The target, a histidine phosphatase family protein from Oceanospirillales: MKQLLILRHAKSSWSHPELSDFDRPLNARGQRTAPKMAALVHEHFPDLSLILSSPARRAKETAQAVARRFGGQPHLELEPDLYHADALQIRHCLAGCDERHPCVMLVGHNPGLEECISELDGDFCDPLPTAGLVVLECAIEQWRELGDEDSGRGSVHVTALYLPRQQFPDL

The starting antibody Fv: VH: EVKLQESGGGLVQPGGSLKLSCATSGFTFSYYNMYWVRQTPEKRLEWVAYIDHKGIIIYYPDTVKGRFTISRDNAKNTLYLQMSRLKSEDTAMYYCARHRARIGFDYWGQGTTVTVSS VL: DIVLTQSPSSLSASLGDTITITCHASQNTGYHMSWYQQKPGNIPKLLIYKNSKLHTGVPSRFSGSGSGTGFTLTISSLQPEDIATYYCQQEHVFTVTFGGGTKLEIK

A model of the two together, with the target as the first chain:
Amino acid sequence: MKQLLILRHAKSSWSHPELSDFDRPLNARGQRTAPKMAALVHEHFPDLSLILSSPARRAKETAQAVARRFGGQPHLELEPDLYHADALQIRHCLAGCDERHPCVMLVGHNPGLEECISELDGDFCDPLPTAGLVVLECAIEQWRELGDEDSGRGSVHVTALYLPRQQFPDL
Amino acid sequence: EVKLQESGGGLVQPGGSLKLSCATSGFTFSYYNMYWVRQTPEKRLEWVAYIDHKGIIIYYPDTVKGRFTISRDNAKNTLYLQMSRLKSEDTAMYYCARHRARIGFDYWGQGTTVTVSS
Amino acid sequence: DIVLTQSPSSLSASLGDTITITCHASQNTGYHMSWYQQKPGNIPKLLIYKNSKLHTGVPSRFSGSGSGTGFTLTISSLQPEDIATYYCQQEHVFTVTFGGGTKLEIK
Repeated sequence: MKQLLILRHAKSSWSHPELSDFDRPLNARGQRTAPKMAALVHEHFPDLSLILSSPARRAKETAQAVARRFGGQPHLELEPDLYHADALQIRHCLAGCDERHPCVMLVGHNPGLEECISELDGDFCDPLPTAGLVVLECAIEQWRELGDEDSGRGSVHVTALYLPRQQFPDL
Repeated sequence: EVKLQESGGGLVQPGGSLKLSCATSGFTFSYYNMYWVRQTPEKRLEWVAYIDHKGIIIYYPDTVKGRFTISRDNAKNTLYLQMSRLKSEDTAMYYCARHRARIGFDYWGQGTTVTVSS
Repeated sequence: DIVLTQSPSSLSASLGDTITITCHASQNTGYHMSWYQQKPGNIPKLLIYKNSKLHTGVPSRFSGSGSGTGFTLTISSLQPEDIATYYCQQEHVFTVTFGGGTKLEIK
């Protein structure tokens, strides 16, 4: 049994036209929301051991907020292939995770995150907003099982969805 | 068995053009991002092109940008590198390499030699 | 631009020795390191990925370590078949960088 936490990066800034998409930082709302979601993750998923993040600044900053909340205990790894990855690339990244990690978080970008969740759990079609968190329970022995075409079918189910607007309505 | 086989190398004068091919078999080619990597006569390894599994996302280092074009035909399981305005510093063994996310280049072809000299 | 500097550029050792090869990244990028072996006349082969993970079929006498800017490849109980050039490599979003290589010879 493996647990997968999919977190969409927090809200980013569009007020720096000189920056590339890769370098766009979190905006003020994203800077407030990321620590709140990090605290939620720490409260509910204390066994988180690996954070796998797109290296884009907005995703990295979101992942770093989670790592800081845990005191740096989870490994934070930057994965170039997660930058605007589609569902297949996301599944390949997950399949490469060390089998010792029972709980892994992935921080990335839409539409690839939504596509990947829908491929893994065919009944899930909810939108995933910035800083939204999806919890998946994976009835698998090894992470590499997520890399196959028929992988995860019937073995992976969304068990929770945490939306920042519902969790923190006054933010 | 995973196989990658490059072809199309040869001797060419500066300013000339070549098109390299990489025939693949033993795996579902359309699942993998692919690279061209070259090895210079000094034995230095350099990447020269990247293409994602759908053929949509493409990157080049500045040394070849504008001169080299990577492409793929997923129906034919074949990767291509069109090289134009070749320079002597493009002389190298050219490899196609299969990329695995979080792993690296797990399979390489045998290479095809490109020699650019007058 | 990230530069990977390998040392030494060449190394001569005896059978059974333990040797280390270092790879220094010009910046701490947070990206992991891979290591490749290229025997004379052969193509490169992946040895180690994610700093320390052995690729399938690689003997346990090979090990990798390091993080940040400093990474090492260690070969213990050196065997004749370990004669090769070794390359470190780091993958970034828009670039792939290789070290300059370390040529290992058995004296």

The site runs from a largely nonpolar patch (F22, P55, P80, Y83), across the acidic E77, E79 and D81, to a helical surface bearing L88, Q89, H92 and C93. Target residues have no prefix, while antibody residues carry H: or L: for the heavy or light chain and are numbered sequentially along each. Every structure and effect described here comes from a prediction, and binding has not been measured. Each mutant is made from, and compared with, the best design so far, called the parent.

What happens when H:A101H and H:R102M are made together in CDR-H3? In the parent, H:A101 rests against D81, H92 and C93, while H:R102 lies along L52, E79, C93 and G96 and forms salt bridges with E77 and E79. The pair is computed to be strongly unfavorable. The mutant cannot be placed reliably on the target, and this result alone does not show which edit is responsible.

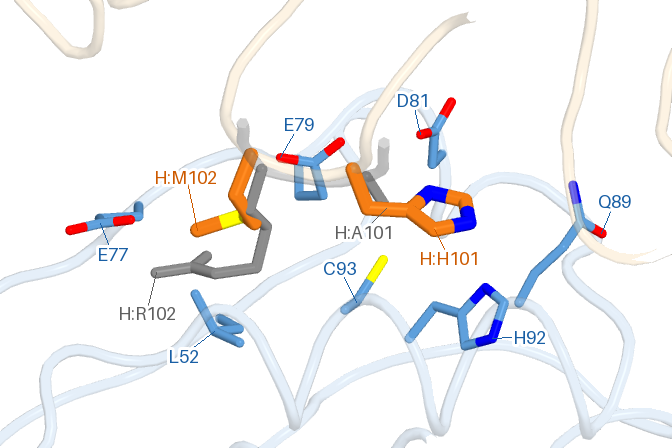
H:A101H and H:R102M near L52, E77, E79, D81, H92 and C93, with old side chains in gray, new ones in orange and target residues in blue. The close-ups each come from a single predicted structure, whose polar contacts are dashed; a bond that most other predictions lack is treated as absent in the text.

What does H:R102M do by itself? It removes the arginine that pairs with E77 and E79 but leaves H:A101 in place. This edit is computed to be favorable, and the mutant becomes the parent. Methionine keeps the contacts with L52, E79, C93 and G96, which suggests that nonpolar packing matters more here than charge. The comparison also traces the previous loss to H:A101H, whose ring is probably too large for the space.

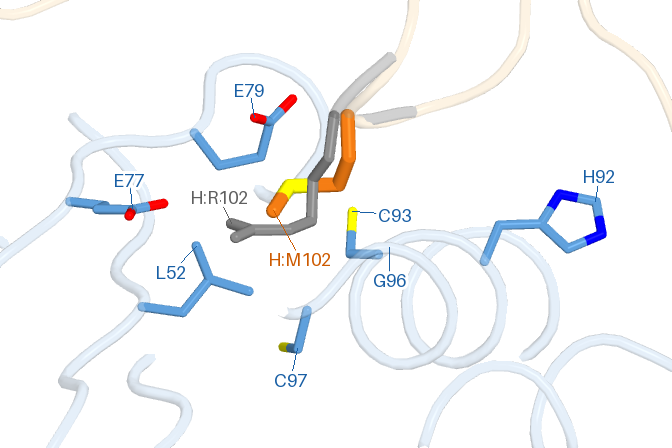
H:R102M among L52, E77, E79, C93 and G96.

How does the design respond to H:N33Q with H:M102K? H:N33, in CDR-H1, only grazes Q89, and H:M102 sits against L52, E79, C93 and G96. The computed effect is highly unfavorable, and no dependable pose emerges. Lysine may suit that surface less well than methionine, or the longer glutamine may disturb its own loop, but the two effects cannot be separated.

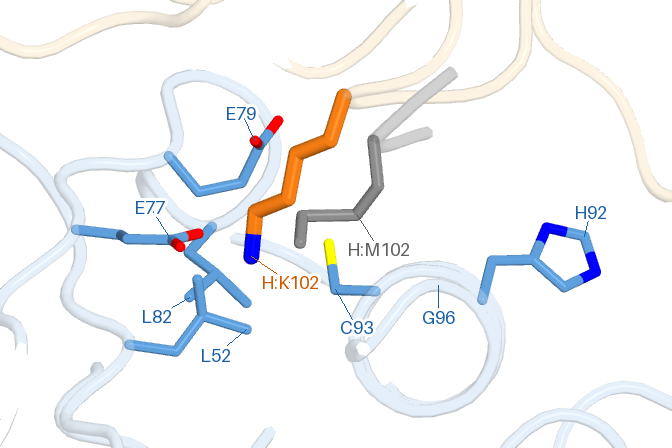
H:M102K, overlaid on the parent's pose, near L52, E79, C93 and G96.

What follows from H:H53Y in CDR-H2? The histidine hydrogen-bonds to D86 and nestles against D86, L88 and Q89. Tyrosine is computed to be very unfavorable. The mutant's position on the target is uncertain, but a longer ring with its polar group at the tip plausibly cannot reproduce both the fit and the hydrogen bond.

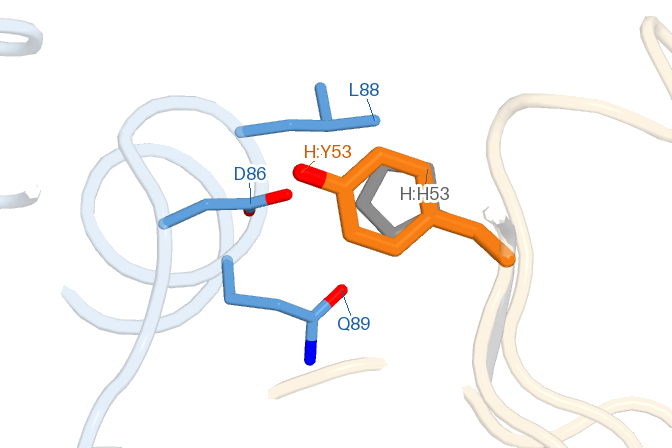
H:H53Y, overlaid on the parent's pose, beside D86, L88 and Q89.

What is the effect of H:Y31G in CDR-H1? This tyrosine leans on L88 and E149 and makes a hydrogen bond to the latter. Removing its side chain is computed to be unfavorable. Glycine makes only glancing contact with L88 and H92, so the likely cost is the lost cover over the leucine, along with the link to E149.

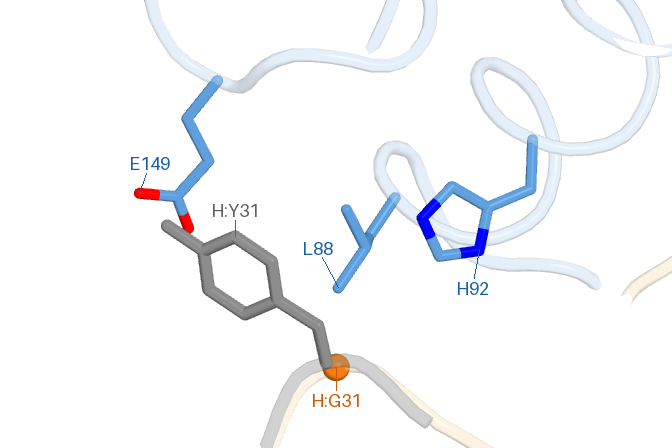
H:Y31G with L88, H92 and E149.

And what of glycine two positions along, H:N33G? The asparagine has just its faint contact with Q89. The edit is computed to be strongly unfavorable and leaves no trustworthy pose. Target contacts do not explain so large an effect; the asparagine may help hold the binding loops in shape.

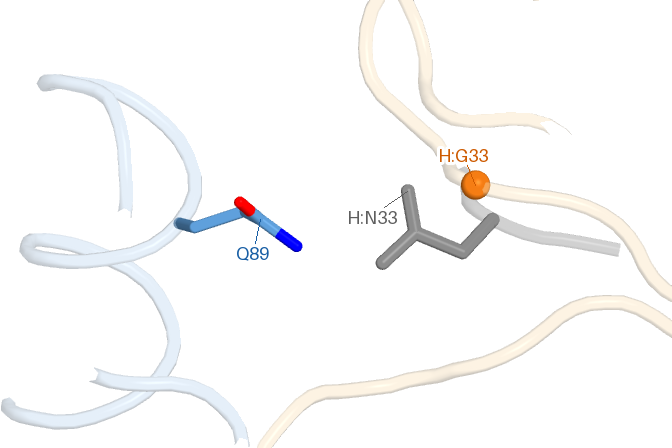
H:N33G next to Q89.

How does L:Y31F fare in CDR-L1? The parent's tyrosine lies against P55, L78 and P80, and the edit removes only its hydroxyl. The change is computed to be favorable and is carried forward. Phenylalanine stays on P55 and P80, though it no longer reaches L78. Proline rings make good partners for an aromatic face, and a hydroxyl here may lose contact with water without gaining a hydrogen bond in return.

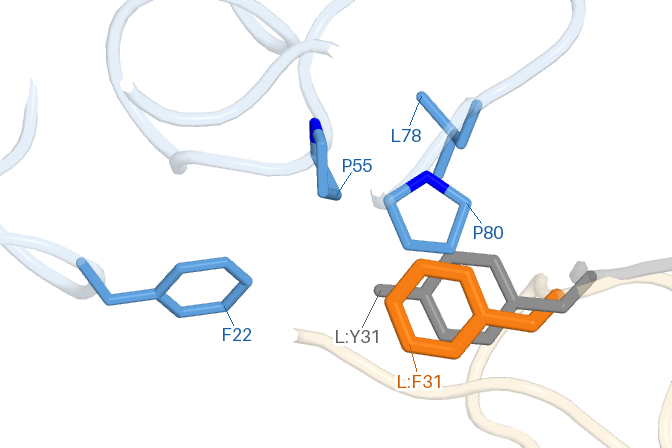
L:Y31F with F22, P55, L78 and P80.

What comes of combining H:Y31L with L:F94W? In the current parent, H:Y31 touches L88, H92 and E149, and L:F94, in CDR-L3, touches Y83. Together the edits are computed to be markedly unfavorable. Leucine retains L88 and makes a backbone hydrogen bond to H92 but loses E149, while tryptophan spreads over F22, P80 and Y83. Either the missing tyrosine ring or crowding by tryptophan could be at fault, as neither edit is tested alone.

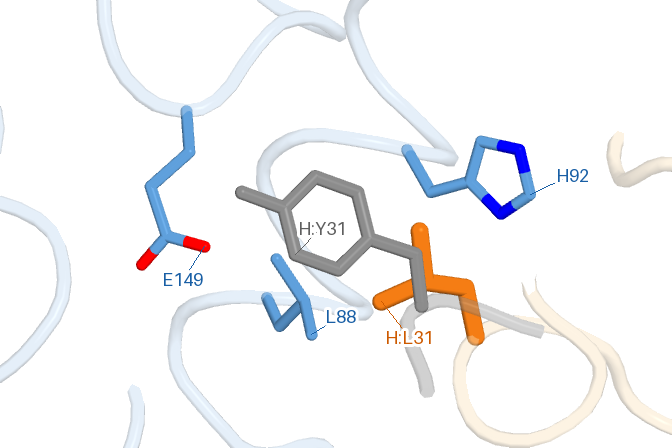
H:Y31L with L88, H92 and E149.

What does L:G30D do in CDR-L1? The glycine scarcely reaches L78. The edit is computed to be about neutral, so the parent stays. Aspartate forms a salt bridge with K60, but the attraction may do little more than repay the cost of drawing two charges away from water.

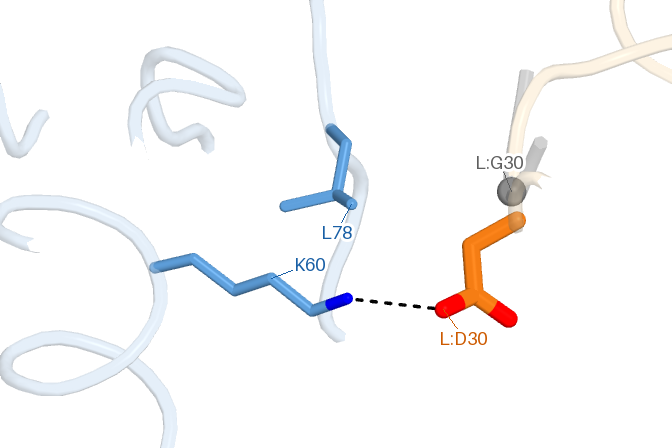
L:G30D near K60 and L78.

What if CDR-L3 takes the edit L:V93W? The valine is tucked against F22, P80 and Y83. This mutant is computed to be far less favorable than the parent, and it has no reliable placement. The likeliest reading is that a space suited to valine cannot hold tryptophan's double ring.

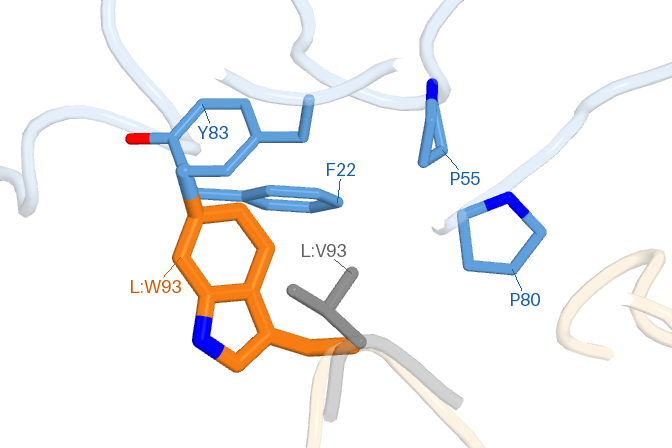
L:V93W among F22, P55, P80 and Y83.

How does L:V93E compare with the parent? Here a flexible acid replaces the same valine on F22, P80 and Y83. It too is computed to be strongly unfavorable, again without a settled pose. Glutamate would probably bury a charge among nonpolar rings, so the two mutants suggest that this position needs to be both compact and hydrophobic.

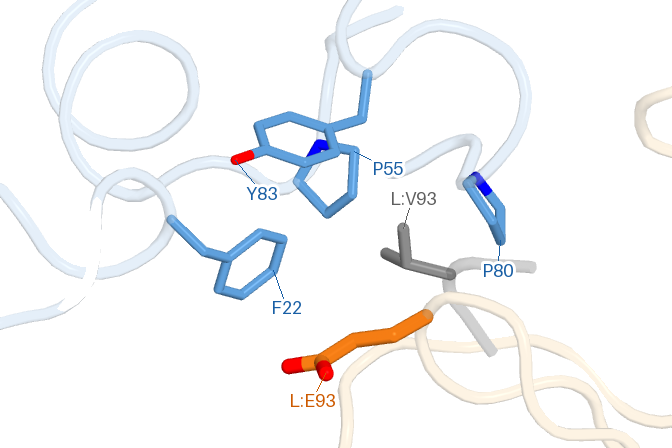
L:V93E, overlaid on the parent's pose, among F22, P55, P80 and Y83.

What happens when L:G30D is joined by L:E91R? L:G30 just brushes L78, while L:E91, in CDR-L3, rests on P80 with its negative charge close to E79 and D81. The combination is computed to be favorable, and both edits pass into the parent. L:D30 pairs with K60 and touches L78, and L:R91 forms salt bridges with E79 and D81. Nearby, H:H99 gains a hydrogen bond to D81 as H:A101 loses contact with that residue. Since L:G30D alone made little difference, the gain probably comes from turning repulsion into attraction at L:91, although the arginine is never tested without the aspartate.

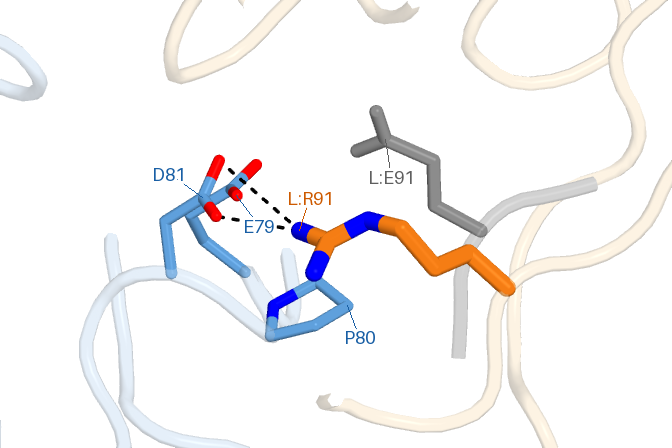
L:E91R with E79, P80 and D81.

What does L:F31Y, a return to tyrosine, do in this new setting? The phenylalanine sits on P55 and P80. Restoring the hydroxyl is computed to be unfavorable. Tyrosine touches the same prolines, but H:M102 loses a backbone hydrogen bond to D81, and packing is lost between L:K50 and E77 and between L:V93 and Y83. Accommodating the hydroxyl seems to shift the wider interface, in keeping with the earlier preference for phenylalanine.

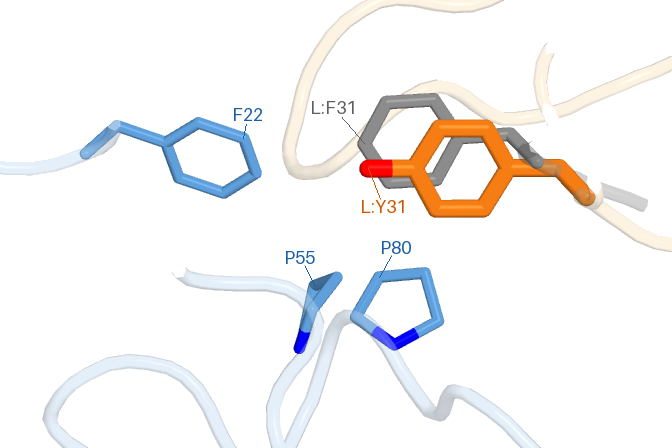
L:F31Y with F22, P55 and P80.

How does H:H99R play out in CDR-H3? The histidine lies against D81 and hydrogen-bonds to it. Arginine is computed to be highly unfavorable. It forms salt bridges with E79 and D81, and H:A101 gains contact with C93, but the backbone hydrogen bond from H:M102 to D81 disappears. These contacts do not readily explain the size of the loss. L:R91 already engages both acids, so a second arginine may crowd it and concentrate too much positive charge.

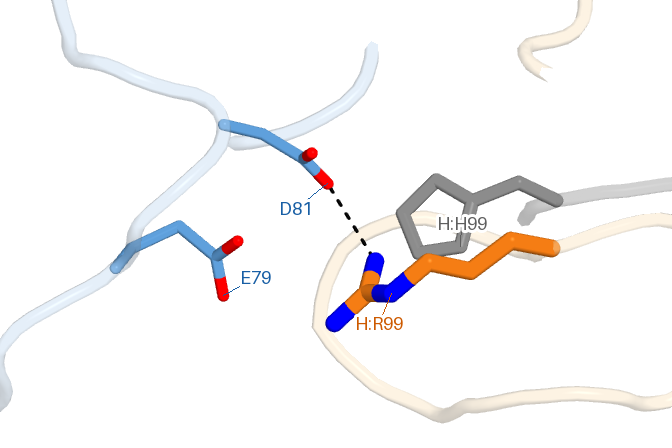
H:H99R beside E79 and D81.

The best design overall carries H:R102M, L:G30D, L:Y31F and L:E91R. It is computed to be far more favorable than the start, and its interface is predicted with confidence.

Its sequence: VH: EVKLQESGGGLVQPGGSLKLSCATSGFTFSYYNMYWVRQTPEKRLEWVAYIDHKGIIIYYPDTVKGRFTISRDNAKNTLYLQMSRLKSEDTAMYYCARHRAMIGFDYWGQGTTVTVSS VL: DIVLTQSPSSLSASLGDTITITCHASQNTDFHMSWYQQKPGNIPKLLIYKNSKLHTGVPSRFSGSGSGTGFTLTISSLQPEDIATYYCQQRHVFTVTFGGGTKLEIK

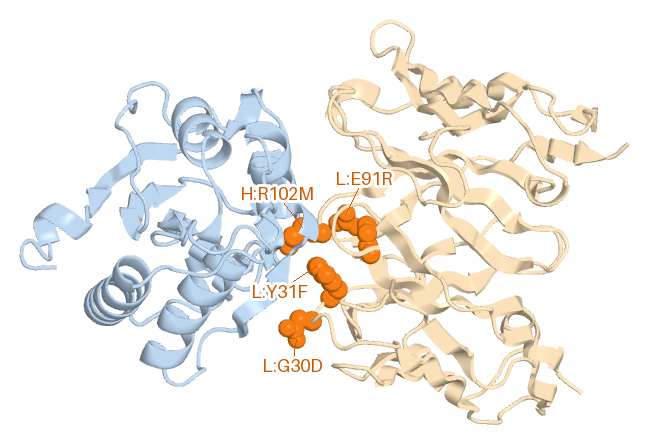
The whole final complex, with the target in pale blue, the antibody in pale orange and the side chains that differ from the start as orange spheres.

At the acidic center of this site, the predictions favor well-placed positive charge: L:R91 on E79 and D81, L:K50 on E77 and E79, and L:K53 on E77. They do not reward every added salt bridge. Histidine is preferred to arginine at H:99, methionine is preferred to arginine at H:102 against L52, C93 and G96, and the link from L:D30 to K60 does little alone.

On the nonpolar patch, they favor phenylalanine at L:31 against the prolines and a compact valine at L:93, with L:F94 retained on Y83. On the helical side, they favor tyrosine at H:31 over L88 and H92, histidine at H:53 by D86, a small alanine at H:101, and asparagine at H:33 despite its slight contact. They argue against larger rings at H:53, H:101 and L:93, glycine at H:31 or H:33, a hydroxyl on the ring at L:31, and negative charge at L:91 or L:93.